# Designing a minibinder for a Cellvibrionaceae Rieske protein

The target is a Rieske (2Fe-2S) protein from Cellvibrionaceae.

Target sequence: MFHPLEKLHLLHEGYKRAFKVGHLHLLLIQSEGRTFLIENRCPHMDSPLGNGSVRQDIIRCPKHGIEFNLLTGKGSAPGCLAPLKIFTPAYEGNLIGIVL

Starting binder: NAALERFLKMFIAEMLRLGRKQGFSDKEIREKYEANGKEVYYEEGIGDDEEKMRKVIKRLAPHYAEQFKQMGARRRAANQ

Co-folded model of the target and the binder:
């Protein structure tokens, strides 16, 4: 089932907005020509990532500064953190969303 | 509206370029994307600004490229 999140023409560079679809907390990001859709939950302490800074393919958690790769979900901190959950965006018409 | 028609020609040309890569016919592409192009034109407030027409199409192209890839993959899976 396709769940729309945003209109494609609104995905300007620097776009970052949180959405809730059922039980999922999502963060949609447009950065440096790339679109990312991730869980809006830092794996370290479950804090929201919406206020995190994004550069290239990295998001920095605002709570403790841990960085995650937006392509793989892999965290930069030492230790065995669970990876950040990454979703593949779906597209329909002029909309970007998620298929659940 | 001559500006709208000019934008639509540019937008559809880009959709043709992207959709042909995924095996869609020109007819399929034109029929599917004309309404999308009109919506973009009006919602972006393009008017008669040709530089803005080019910038908007360039910004949107990667998103539509991914859309064509997804549609192509679905069509190939359905044919198995």

All structures and binding changes here are computational predictions, not experimental observations.

## N36Y

Q: The binder's Asn36, in helix 2, rests against target Gly93 and Asn94 and makes a backbone hydrogen bond to Asn94. Is the target predicted to be bound less tightly after N36Y?

A: No, far more tightly, and this candidate becomes the working design. Tyr36 keeps the same contacts, but its broad ring probably covers this target loop more fully.

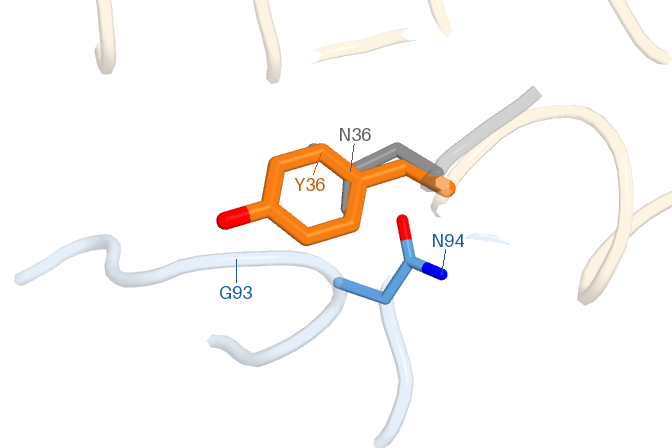
N36Y beside target Gly93 and Asn94, with the old side chain gray, the new one orange and target residues blue. The close-ups each come from a single predicted structure, whose polar contacts are dashed; the text goes by what most predictions agree on, which may be fewer bonds.

## G72A

Q: The binder's Gly72, in helix 3, has no lasting contact with the target. Is predicted binding gained or reduced with G72A?

A: Neither; it is about the same, and the change is not kept. Alanine generally suits helices better than glycine, but it makes no steady target contact here either.

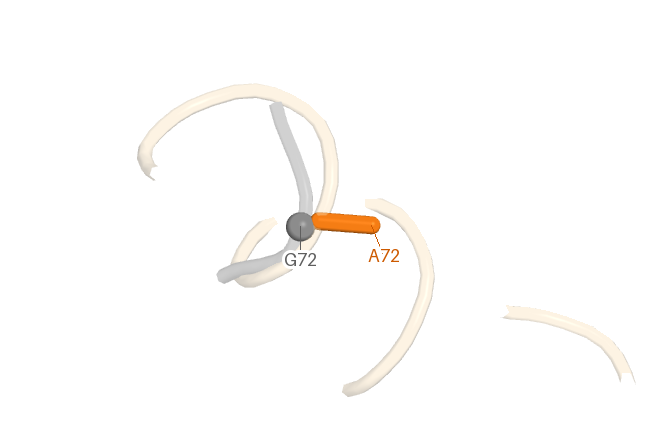
G72A, with no target residue near enough to draw.

## Y64K

Q: The binder's Tyr64, in helix 3, lies against target Leu8 and hydrogen-bonds to Asn94. Would Y64K make the modelled binding worse or better?

A: Far worse. Lys64 keeps both contacts and adds a hydrogen bond to the backbone of target Gly93. A flexible, charged chain may nonetheless be a poor substitute for a ring beside the nonpolar Leu8.

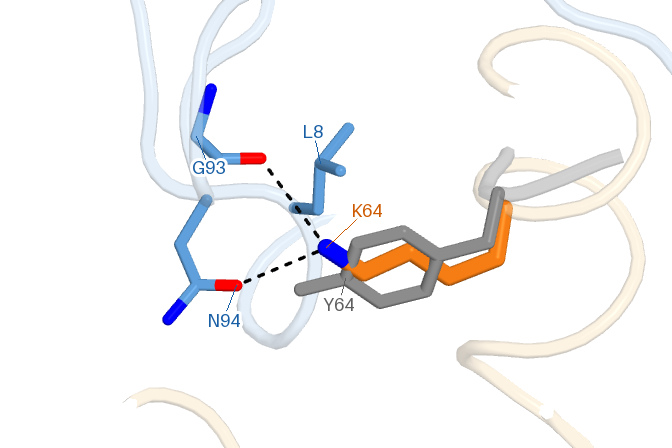
Y64K with target Leu8, Gly93 and Asn94.

## Y36D

Q: The binder's Tyr36 covers target Gly93 and Asn94, with a backbone hydrogen bond to the latter. If Y36D were the only difference from the working design, would predicted binding remain the same?

A: No, it would decrease sharply. Asp36 touches only Gly93 and loses the hydrogen bond. A short, charged group probably cannot replace the ring's surface.

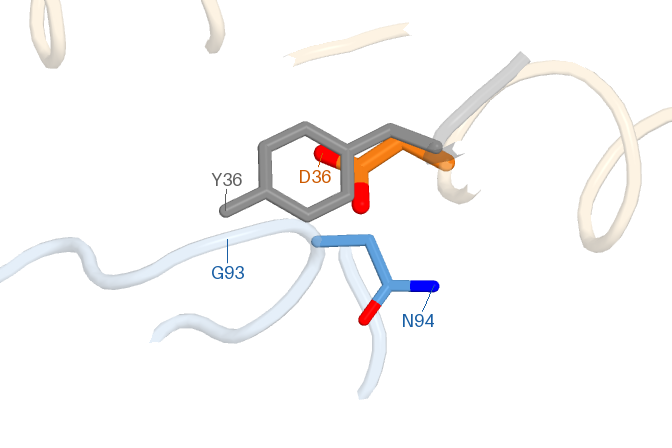
Y36D beside target Gly93 and Asn94.

## E44D

Q: The binder's Glu44, in helix 2, touches and hydrogen-bonds to target His9. How does predicted affinity respond to E44D?

A: It rises, and Asp44 joins the working design. The shorter acid still touches His9 but loses the hydrogen bond, as does binder Glu43. Meanwhile, Glu43 settles against His9, and binder His63 gains a hydrogen bond to target Tyr91. These mixed shifts do not clearly explain the gain.

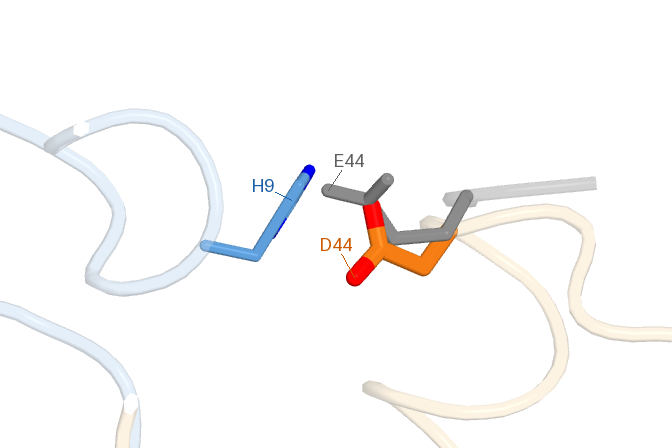
E44D beside target His9.

## R59H

Q: The binder's Arg59, in helix 3, hydrogen-bonds to the backbone of target His9 and leans on His12. How does R59H rate for predicted binding?

A: Very harmful, most likely. His59 bonds to the backbone of target Leu8 instead and touches His9 and Leu11, while binder His63 loses its hold on target Tyr91. Arginine's reach to His12 may matter.

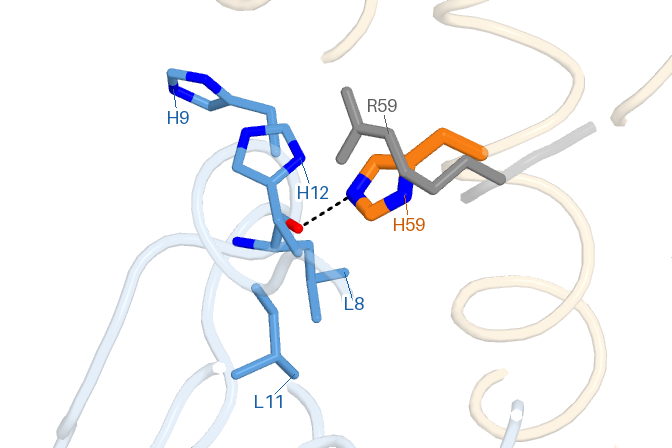
R59H with target Leu8, His9, Leu11 and His12.

## E39D, E43F, L60E and Y64L

Q: In the binder, Glu39 hydrogen-bonds to target Asn94, Glu43 forms a salt bridge with Lys7 and touches His9, Leu60 sits against Leu8 and His9, and Tyr64 contacts Leu8 and Asn94. Is the target expected to be bound less tightly after E39D, E43F, L60E and Y64L together?

A: Yes, far less tightly, and the binder cannot be placed reliably. Removing a salt bridge and putting a charge beside Leu8 are plausible causes, but no single change can be blamed.

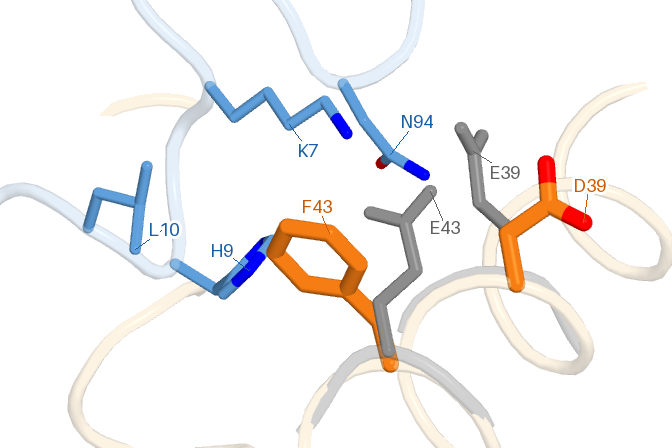
E43F and E39D, overlaid on the earlier design's pose, with target Lys7, His9, Leu10 and Asn94.

## Y36S

Q: The binder's Tyr36 lies across target Gly93 and Asn94 and has a backbone hydrogen bond to Asn94. Is computed binding gained or reduced with Y36S?

A: Greatly reduced. Ser36 keeps the hydrogen bond but loses the packing, which suggests that the covering surface is what counts.

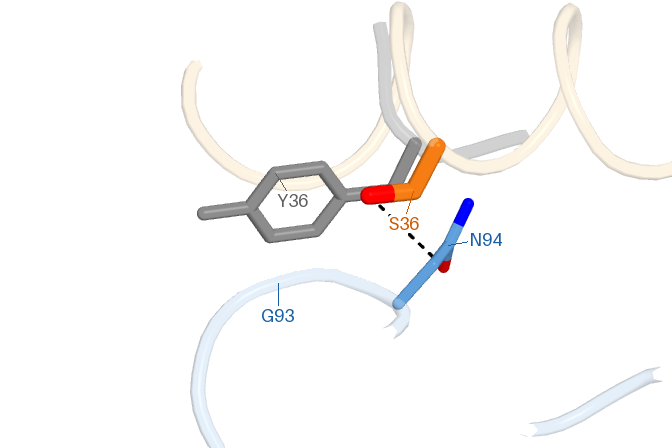
Y36S beside target Gly93 and Asn94.

## V40Y, G45K, K55R and G72A

Q: The binder's Val40, in helix 2, only grazes target Asn94. Its loop residue Gly45 and helix 3 residues Lys55 and Gly72 make no lasting target contact. Would V40Y, G45K, K55R and G72A together make predicted binding worse or better?

A: Better, and all four enter the working design. Tyr40 packs against target His9 and Asn94, while the other three still make no steady contact. Binder Glu39 gains a salt bridge to target Lys7, and binder Glu43 and Asp44 hydrogen-bond to His9, although binder Tyr36 and Tyr64 lose their bonds to Asn94. Tyr40 is a plausible contributor, but its effect is not isolated.

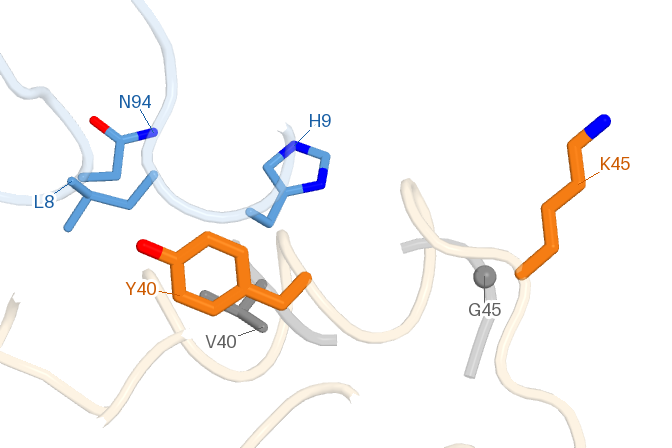
V40Y and G45K, with target Leu8, His9 and Asn94.

## Y36E

Q: The binder's Tyr36 still packs against target Gly93 and Asn94. With Y36E as the only difference, would modelled binding remain the same?

A: No, it would drop steeply, and no dependable binding arrangement emerges. Glutamate is longer than aspartate, but it seems no more able to stand in for the ring.

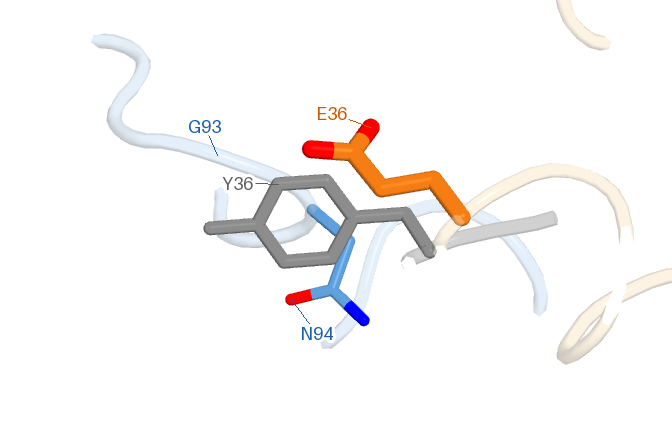
Y36E beside target Gly93 and Asn94.

## Y64I

Q: The binder's Tyr64 now touches target Leu8 and hydrogen-bonds to the backbone of Gly93. What does Y64I do to predicted affinity?

A: It falls a long way. Ile64 hardly reaches Leu8 and cannot make the hydrogen bond. Taken with Y64K, this suggests that the site needs tyrosine's combination of ring, reach and polar tip.

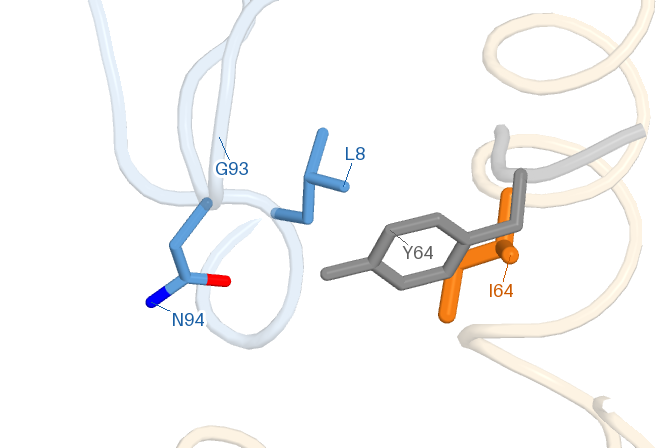
Y64I with target Leu8, Gly93 and Asn94.

## Y36L, E39Q, D44E and E66N

Q: In the binder, Tyr36 covers target Gly93 and Asn94, Glu39 bonds to Lys7 and Asn94, Asp44 touches and hydrogen-bonds to His9, and Glu66, in helix 3, rests on Tyr91. How do Y36L, E39Q, D44E and E66N rate together for predicted binding?

A: Very harmful, most likely. Leu36 keeps the packing and Asn66 adds a hydrogen bond to target Tyr91. However, Gln39 loses both its bonds, Glu44 loses its hydrogen bond, and binder Glu43 comes away from target His9. The weakened polar network may be responsible, though the four effects cannot be separated.

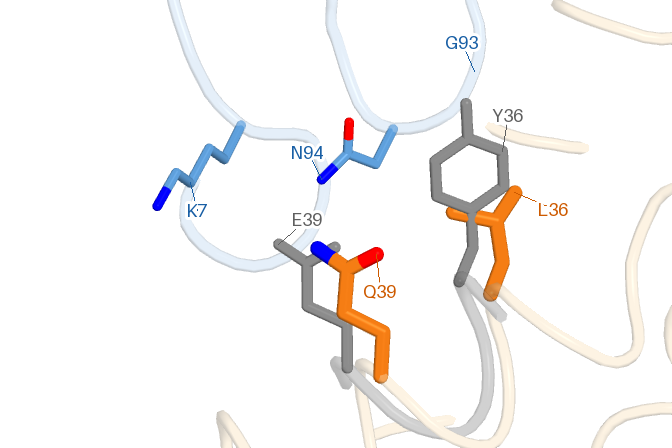
Y36L and E39Q with target Lys7, Gly93 and Asn94.

## L60F

Q: The binder's Leu60, in helix 3, nestles against target Leu8 and His9. Is the target predicted to be bound less tightly after L60F?

A: Yes, much less tightly, and the modelled complex becomes too uncertain to read contacts from. Phenylalanine is also hydrophobic, so the likely problem is a ring too bulky for the space.

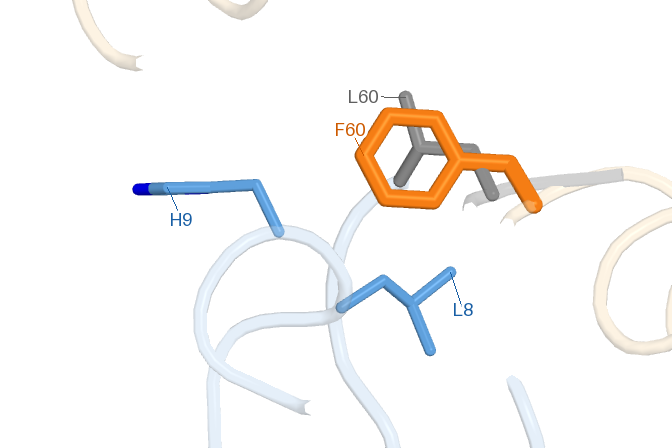
L60F beside target Leu8 and His9.

## E43Y

Q: The binder's Glu43, in helix 2, forms a salt bridge with target Lys7, and both touches and hydrogen-bonds to His9. Is predicted binding gained or reduced with E43Y?

A: Reduced. Tyr43 keeps only the packing against His9. Binder Glu39 also loses its salt bridge to Lys7, and binder Asp44 its hydrogen bond to His9. This patch appears to prefer an acid to another ring.

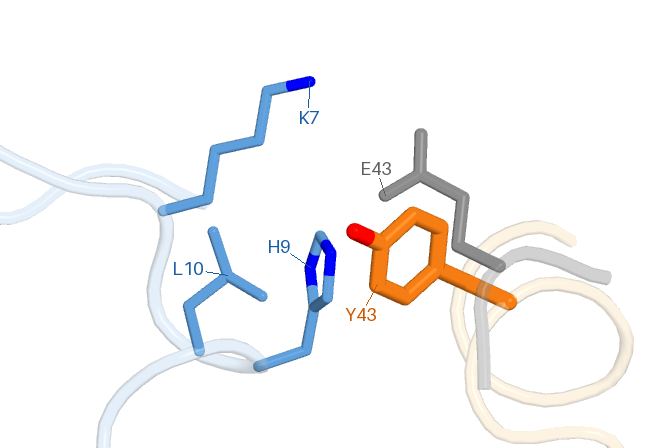
E43Y with target Lys7, His9 and Leu10.

## D44S

Q: The binder's Asp44 touches and hydrogen-bonds to target His9. Would D44S make computed binding worse or better?

A: Worse. Ser44 scarcely meets His9, and binder Arg59 loses contact with target His12. Aspartate may strike a balance, offering the charge and reach that serine lacks without glutamate's extra length.

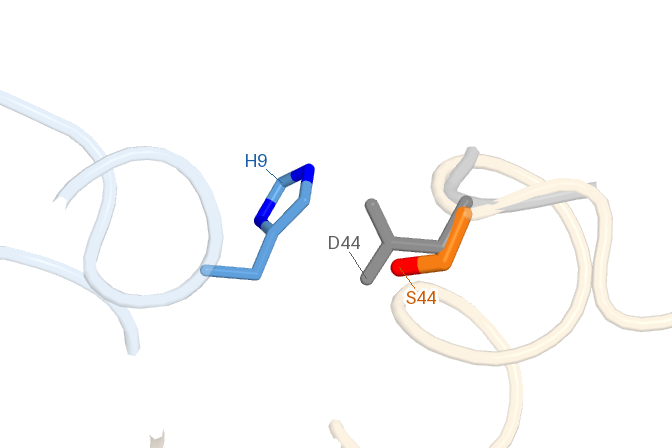
D44S beside target His9.

## Y36D, with Tyr40 present

Q: The binder's Tyr36 rests on target Gly93 and Asn94, and binder Tyr40 now also touches Asn94. If Y36D were the only difference from this working design, would predicted binding remain the same?

A: No, it would again decrease sharply. Asp36 touches only Asn94, and binder Tyr64 loses its hydrogen bond to target Gly93. The second tyrosine apparently cannot compensate for losing the first.

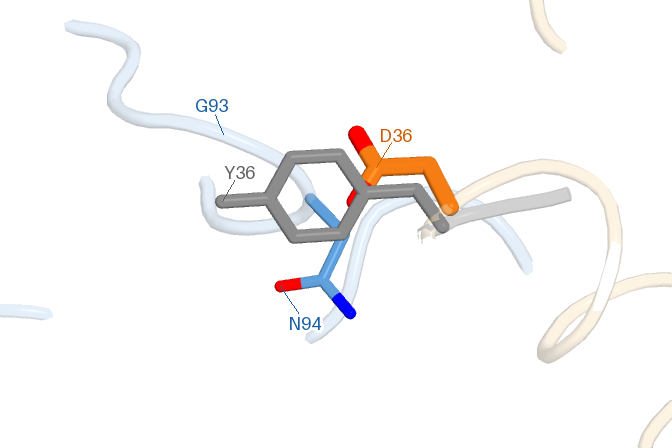
Y36D with target Gly93 and Asn94.

## The best design and what this target wants

The best design carries N36Y, V40Y, E44D, G45K, K55R and G72A. It is predicted to bind far better than the starting binder, through a confidently modelled interface.

Final binder: NAALERFLKMFIAEMLRLGRKQGFSDKEIREKYEAYGKEYYYEDKIGDDEEKMRRVIKRLAPHYAEQFKQMAARRRAANQ

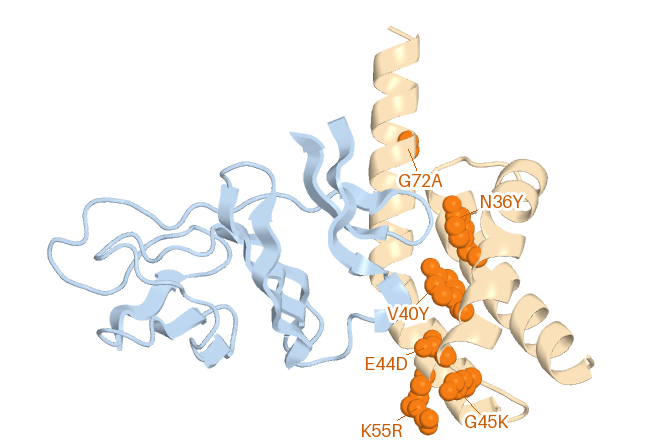
The final complex, with the target pale blue, the binder pale orange and side chains that differ from the start as orange spheres.

On binder helix 2, the predictions favor tyrosine at 36, covering target Gly93 and Asn94. They also favor acids facing target Lys7 and His9, namely glutamate at 43 and aspartate at 44. Binder Glu39, which pairs with Lys7, and Tyr40, which spans His9 and Asn94, fit this picture, though neither position is tested alone.

On binder helix 3, they favor arginine at 59 reaching target His9 and His12, leucine at 60 against Leu8 and His9, and tyrosine at 64 linking Leu8 to the Gly93 backbone. Binder His63, Glu66, Gln67 and Gln70 complete the interface around target Tyr91, but their individual preferences remain unknown.

The predictions argue against small or acidic residues at binder position 36, tyrosine at 43, serine at 44, histidine at 59, phenylalanine at 60, and lysine or isoleucine at 64. Rings appear to help only where they fit, and an extra hydrogen bond may not make up for losing one that does.